# Substitutions in a minibinder against a GNAT family N-acetyltransferase

The target was a GNAT family N-acetyltransferase from Paenibacillus.

Target sequence: MIMIRPLTEADLEQHLQLCSALDQESEFMLLEPDERTTSVEQHRFINQPLMDAEHSTILVAEDEGRLVGHLVAQGSELARIRHSVYLVIGVLREYSNQGLGSQLFGALEHWRQANHITRLELTVMAHNEAALALYTKQGFDIEGVKRNSIRIRGQCMDEYYMARIFVE

Starting minibinder sequence: MRPRRSERLFARRLRAGRRYDENGKYSASETFEEDGKTITVTLDLDERGNPFAVTVNERTPSGRSKPDVWVLYGPTEEQVDEFLA

Modelled complex:
Amino acid sequence: MIMIRPLTEADLEQHLQLCSALDQESEFMLLEPDERTTSVEQHRFINQPLMDAEHSTILVAEDEGRLVGHLVAQGSELARIRHSVYLVIGVLREYSNQGLGSQLFGALEHWRQANHITRLELTVMAHNEAALALYTKQGFDIEGVKRNSIRIRGQCMDEYYMARIFVE
Amino acid sequence: MRPRRSERLFARRLRAGRRYDENGKYSASETFEEDGKTITVTLDLDERGNPFAVTVNERTPSGRSKPDVWVLYGPTEEQVDEFLA
Repeated sequence: MIMIRPLTEADLEQHLQLCSALDQESEFMLLEPDERTTSVEQHRFINQPLMDAEHSTILVAEDEGRLVGHLVAQGSELARIRHSVYLVIGVLREYSNQGLGSQLFGALEHWRQANHITRLELTVMAHNEAALALYTKQGFDIEGVKRNSIRIRGQCMDEYYMARIFVE
Repeated sequence: MRPRRSERLFARRLRAGRRYDENGKYSASETFEEDGKTITVTLDLDERGNPFAVTVNERTPSGRSKPDVWVLYGPTEEQVDEFLA
């Protein structure tokens, strides 16, 4: 049984462990294995503003007390972009075939409506077929190619800029 | 957090009044005020009438305050009652 809920201060140590586990499991994360050297205190400073701000949220997926995935929605207080959030999504490999990504987006839909967000945007490595399938299913469109933006094992890869627009 | 008395009564009405959309899924919600917050409870059922998801969404009245959301996926009927109790 999966619960999706806001990240709390009590979660910060386990959330850092989740982020480190995601780095270890996938080449589709920005950080290489062991590149994350963030202390719990540093992790708090990075994430606390997003946890506190009206325009942002960090949602976690919990399986019986264990954090197994998350979705970070980073917004802005600036009026011209207040309607928009940038997303980062991560799900542990053990849970990758259980629809957890769709469940995180389902929870985000409730949050975005209540917060009057009408643009969701993200970037994704162009060779990440699973993520592309998820985002396409969630109604995202490709808006552009971020060429040679990531180097993996000596080879440059492209990223896509993707977004979903809601009519209000 | 345990739902208030009004939330429990709402959950009973919601389940008793179940309807299916044109795609064989049922989604119903009710919004109410409690402790200065606007609370929306949503129950989603699959085509067989089993709980698919239950959502609690809380929003403060300021309009600039951060909304909170909790979603329980794949619950039994008993787990829905416990989540809302």

All structures and changes in binding were predicted by computation, and none was checked by measurement.

## Design 1: V71R/Y73W

Relative to the starting template, V71R/Y73W was predicted to bind worse. Both substitutions lay in the binder's fourth strand, adding a positive charge and a larger aromatic ring. Neither sequence could be placed reliably on the target, so no contacts explained the result.

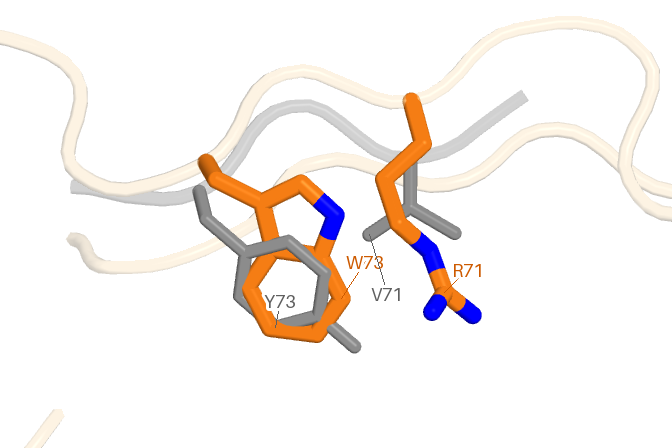
V71R/Y73W with the old binder laid onto the new pose, old side chains gray and new ones orange; target residues, blue in close-ups, are too distant to appear. Dashes in these pictures mark polar contacts in a single prediction; the text goes by what most predictions agree on, which may be fewer bonds.

## Design 2: V71L/L72F/Q79R

The V71L/L72F/Q79R variant was modelled as a weaker binder than the template. It enlarged two hydrophobic side chains in strand 4 and put a positive charge in helix 2. Again there was no dependable binding arrangement to interpret, and the starting sequence remained the template.

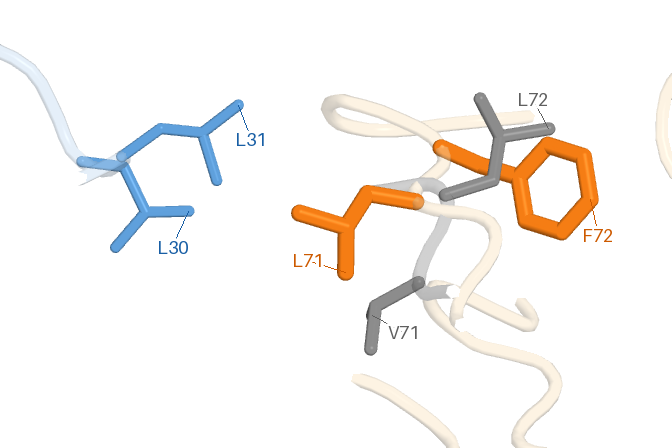
V71L/L72F with target Leu30 and Leu31, the old binder laid onto the new pose.

## Design 3: R59Y/P67A

Once R59Y/P67A was in the sequence, predicted affinity was higher. The binder now took up a defined position, with its Tyr59 in strand 3 against target Ala114 and the backbone of its Ala67 in strand 4 hydrogen-bonded to target Trp111.

Proline restricts the backbone and lacks an amide hydrogen, so removing it may have let strand 4 adopt a shape suited to the target. The two substitutions were not tested separately. This design became the template.

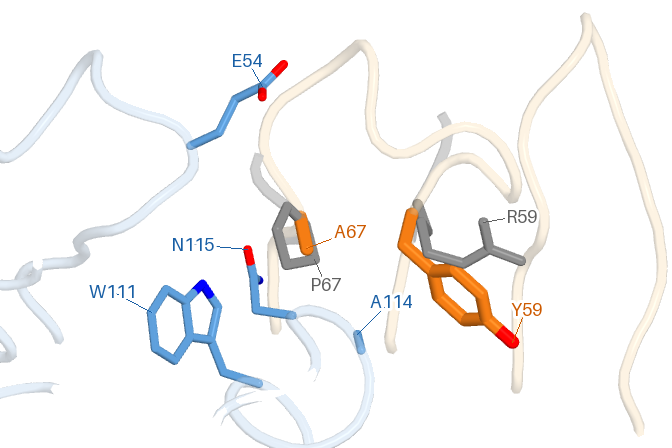
R59Y/P67A with target Glu54, Trp111, Ala114 and Asn115.

## Design 4: L72N/Y73Q

Compared with the template, L72N/Y73Q was expected to bind far worse. Binder Leu72 had rested against target Met1 and Met3. Its strand 4 neighbor Tyr73 had paired backbones with target Ile2, contacted Ile4 and Gln103, and hydrogen-bonded to the Gln103 backbone. With polar amides at both positions, the binder no longer docked convincingly, plausibly because it had lost the nonpolar surface covering the target's N-terminal residues.

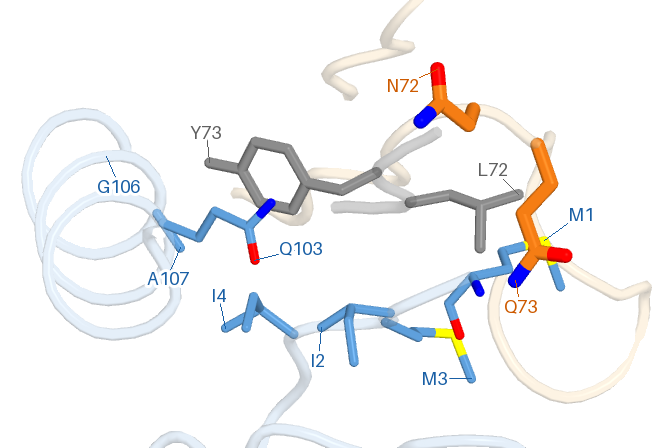
L72N/Y73Q laid onto the earlier design's pose, with target residues including Met1, Ile2, Met3, Ile4 and Gln103.

## Design 5: K66R/A67N/W70I

The K66R/A67N/W70I variant was computed to be a far weaker binder than the template. In strand 4, binder Lys66 had hydrogen-bonded to the backbones of target Leu50, Met51, Ala53 and Ser56. Binder Ala67 had bonded to target Trp111, and binder Trp70 had lain against target Arg5 and Pro6.

The variant had no reliable placement. A differently shaped cation, crowding at position 67 or loss of the broad indole ring could each have contributed.

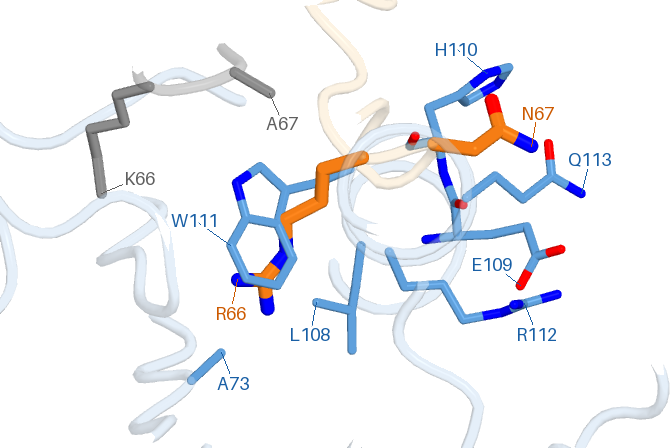
K66R/A67N laid onto the earlier design's pose, with target Ala73 and Leu108 through Gln113.

## Design 6: F83Y

With F83Y in place, computed affinity was lower. Binder Phe83, in helix 2, had only grazed target Met3, and tyrosine kept no lasting contact with the target. The added hydroxyl may have been poorly suited to the nonpolar surroundings of the methionine. Phe83 was retained.

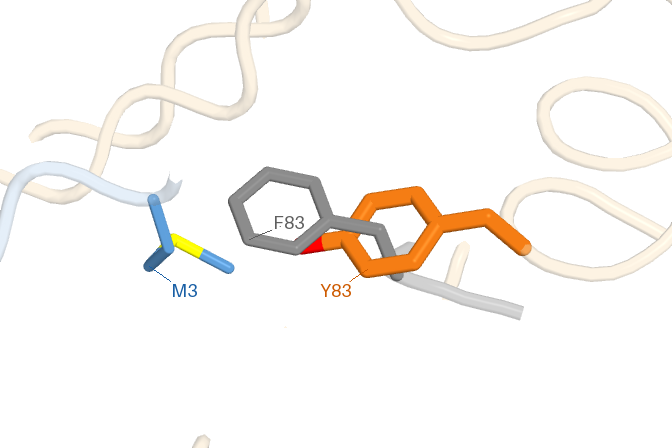
F83Y with target Met3.

## Design 7: P3L

Relative to the template, P3L was predicted to bind far better. Neither proline nor leucine at this binder loop position touched the target consistently, but contacts shifted elsewhere. Binder Asp44 and Ala53 replaced Thr55 and Asn57 against target His110. Binder Asn57 gained a hydrogen bond to the backbone of target Ala114, while binder Lys66 lost its bond to target Leu50.

The effect seemed indirect, perhaps through the binder's fold or seating, and the contacts did not reveal how it arose. P3L was carried forward.

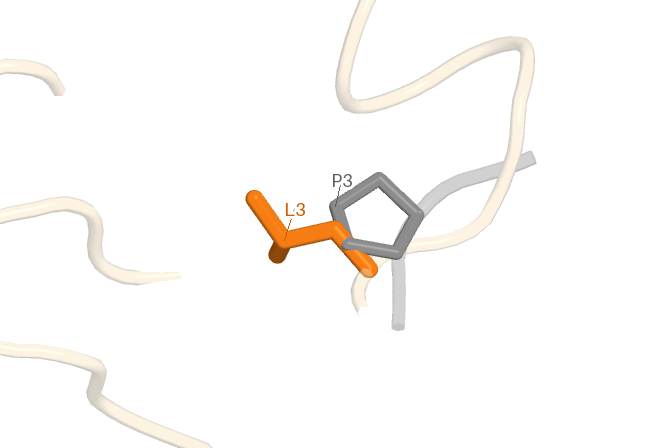
P3L with the old binder laid onto the new pose and no target residue near enough to draw.

## Design 8: Q79D

The Q79D variant was about equal to the template in modelled binding. Glutamine and aspartate at this helix 2 position both lay against target Met1, suggesting that the contact tolerated a shorter, charged side chain. The template did not change.

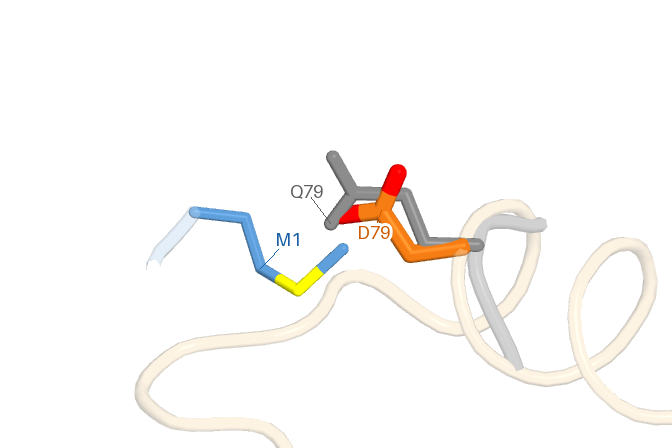
Q79D with target Met1.

## Design 9: P51T/Y59R/Q79D

Once P51T/Y59R/Q79D was introduced, predicted affinity rose. Binder positions 51 and 59, both in strand 3, had no persistent target contact before or after; Tyr59 had already lost its hold on target Ala114. Binder Asp79 kept the contact with target Met1, and binder Ala67 stopped touching target Ala114.

These contacts did not account for the gain. Since Q79D alone had been neutral, the cause probably lay in strand 3 or in the combination, and threonine generally suits a strand better than proline does. This became the template, with the original Arg59 restored.

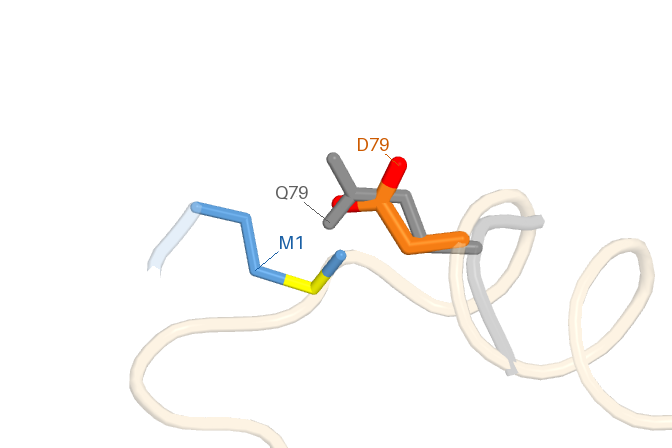
Q79D with target Met1.

## Design 10: R64K/S65A/V71A

Against the new template, R64K/S65A/V71A was expected to bind worse. Binder Ala71 kept the backbone pairing with target Ile4 but lost valine's contact with target Ala107. Earlier in strand 4, Lys64 only brushed target Glu54, where arginine had packed, while Ala65 gained a backbone hydrogen bond to it.

Binder Lys66 also left target Glu54, and binder Tyr73 lost its packing against target Ile2 while gaining a bond to the Ala107 backbone. Thinner packing may have outweighed the new bonds, though no single substitution could be blamed.

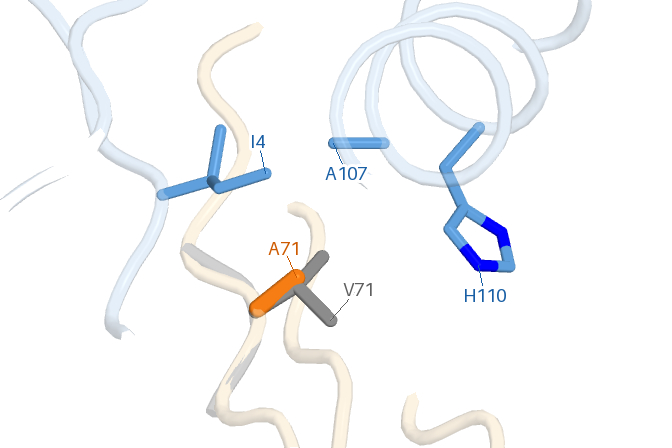
V71A with target Ile4, Ala107 and His110.

## Design 11: D79E

The D79E variant showed essentially the same predicted binding as the template. The longer acid in helix 2 still met target Met1, consistent with a position indifferent to small changes in reach. Asp79 stayed.

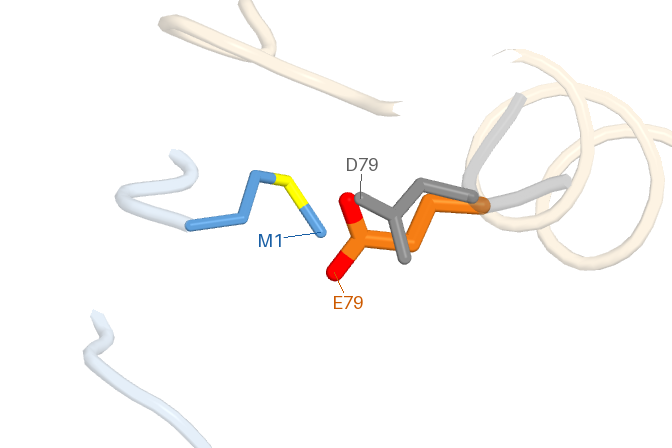
D79E with target Met1.

## Design 12: Y73D

With Y73D in the sequence, modelled affinity fell. Binder Asp73 preserved the backbone pairing with target Ile2 and still touched and hydrogen-bonded to target Gln103, although the bond to that residue's backbone was gone. Tyrosine's packing against target Ile2 and Ile4 also disappeared. This single substitution suggested that strand pairing was only part of the position's role, and that a small acid could not replace a ring over the isoleucines.

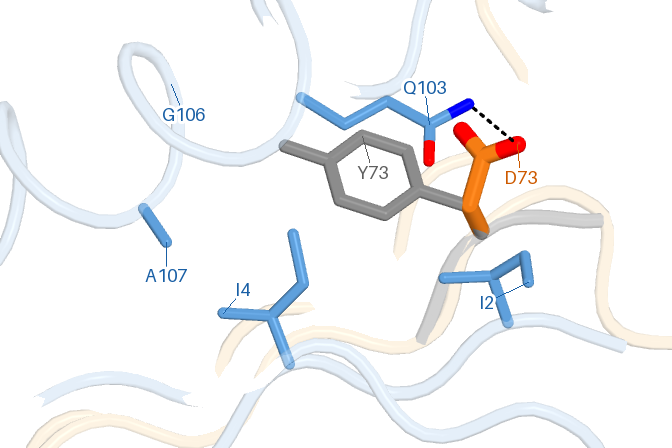
Y73D with target Ile2, Ile4, Gln103, Gly106 and Ala107.

## Design 13: D68A/V71M

Relative to the template, D68A/V71M was computed to bind about the same. Binder Met71 held the backbone bond to target Ile4 and the contact with Ala107, and also reached target His110. Binder Ala68 made only glancing contact with target Pro6, where aspartate had packed. Binder Lys66 traded its contact with target Asp52 for a bond to the backbone of target Ala53. Gains and losses may have cancelled, and neither substitution was kept.

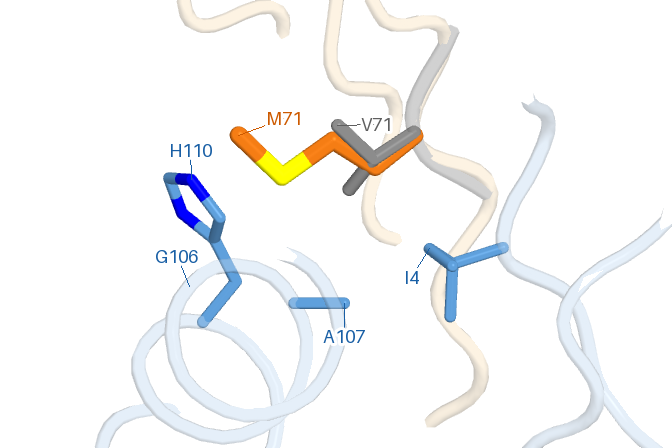
V71M with target Ile4, Gly106, Ala107 and His110.

## Design 14: A53T/V69Q

The A53T/V69Q variant was predicted to be a much weaker binder than the template. Binder Val69, in strand 4, had contacted target Leu59 and His110, whereas glutamine touched only His110. In strand 3, Thr53 lost alanine's contact with that histidine, and binder Asp44 lost it too. Binder Ser65 gained a backbone bond to target Glu54, while binder Lys66 left target Asp52.

A polar amide probably suited the leucine poorly, and the branched threonine may have disturbed the fit around the histidine. Their effects could not be separated.

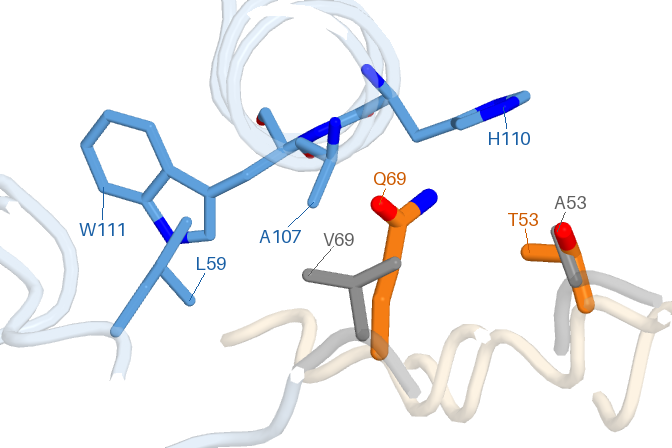
A53T/V69Q with target Leu59, Ala107, His110 and Trp111.

## Design 15: E7I/D68R

Once E7I/D68R was in place, expected affinity was essentially unchanged. Binder position 7, in helix 1, formed no regular target contact with either residue. Binder Arg68 lay against target Pro6 as aspartate had, and binder Lys66 gained a bond to the backbone of target Ala53. Charge at position 68 appeared to matter little, and the template was kept.

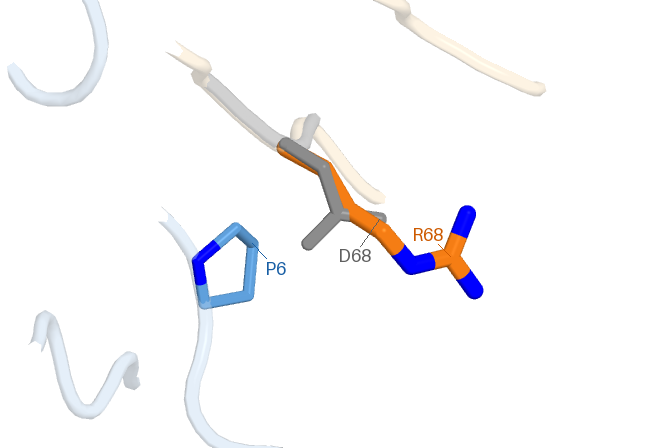
D68R with target Pro6.

## Design 16: K66L/L72I/F83W

Compared with the template, K66L/L72I/F83W was predicted to bind far worse. Binder Leu66 still touched target Glu54 but lost lysine's contact with Asp52 and its hydrogen bond to the Met51 backbone. Binder Ile72 stayed against target Met1 and Met3, and binder Trp83 against Met3. Elsewhere, binder Arg64 and Tyr73 lost packing against target Glu54 and Ile2, respectively, while binder Ser65 gained a backbone bond to Glu54.

Removing a positively charged hydrogen-bond donor from an acidic patch was a plausible cause, although the altered shapes at positions 72 and 83 could also have mattered.

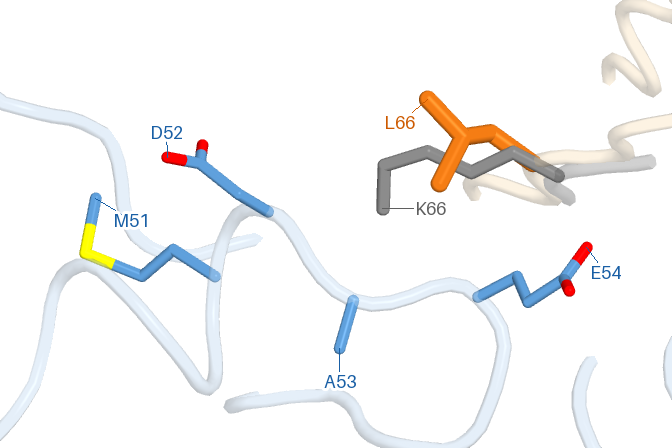
K66L with target Met51, Asp52, Ala53 and Glu54.

## The final design and what the predictions favored

The best design was Design 9, which differed from the start by P3L/P51T/P67A/Q79D. It was predicted to bind far better than the starting sequence, with a well-defined modelled interface.

Final sequence: MRLRRSERLFARRLRAGRRYDENGKYSASETFEEDGKTITVTLDLDERGNTFAVTVNERTPSGRSKADVWVLYGPTEEDVDEFLA

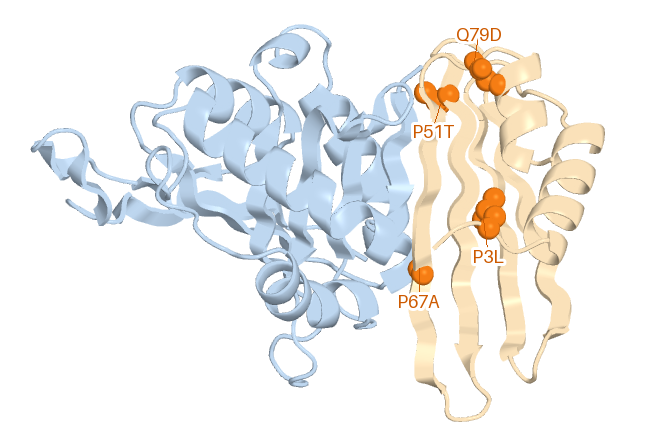
The whole final complex, with the target pale blue, the binder pale orange and side chains that differ from the start as orange spheres.

The predictions favored an interface carried by binder strand 4, with the backbones of positions 71 and 73 paired to target Ile4 and Ile2. The preferred side chains there were hydrophobic or aromatic: Val69 against target Leu59 and His110, Trp70 against Arg5 and Pro6, Leu72 against Met1 and Met3, and Tyr73 over Ile2, Ile4 and Gln103. Position 71 appeared to need enough nonpolar bulk to reach target Ala107, as valine and methionine did.

Earlier in the strand, the models favored Arg64 and Lys66 beside the target's acidic Asp52 and Glu54 patch, with Ala67 bonding through its backbone to target Trp111. Binder Asp44 and the small Ala53 met target His110, and binder Phe83 met target Met3. Positions 68 and 79 tolerated changes of charge.

The predictions argued against polar replacements at binder positions 69, 72 and 73, a hydroxyl on Phe83, and replacement of Lys66, though only Y73D and F83Y were isolated among these. Every predicted improvement included the removal of a proline, twice at positions without lasting target contact, suggesting that the binder's backbone shape mattered alongside the side chains it presented.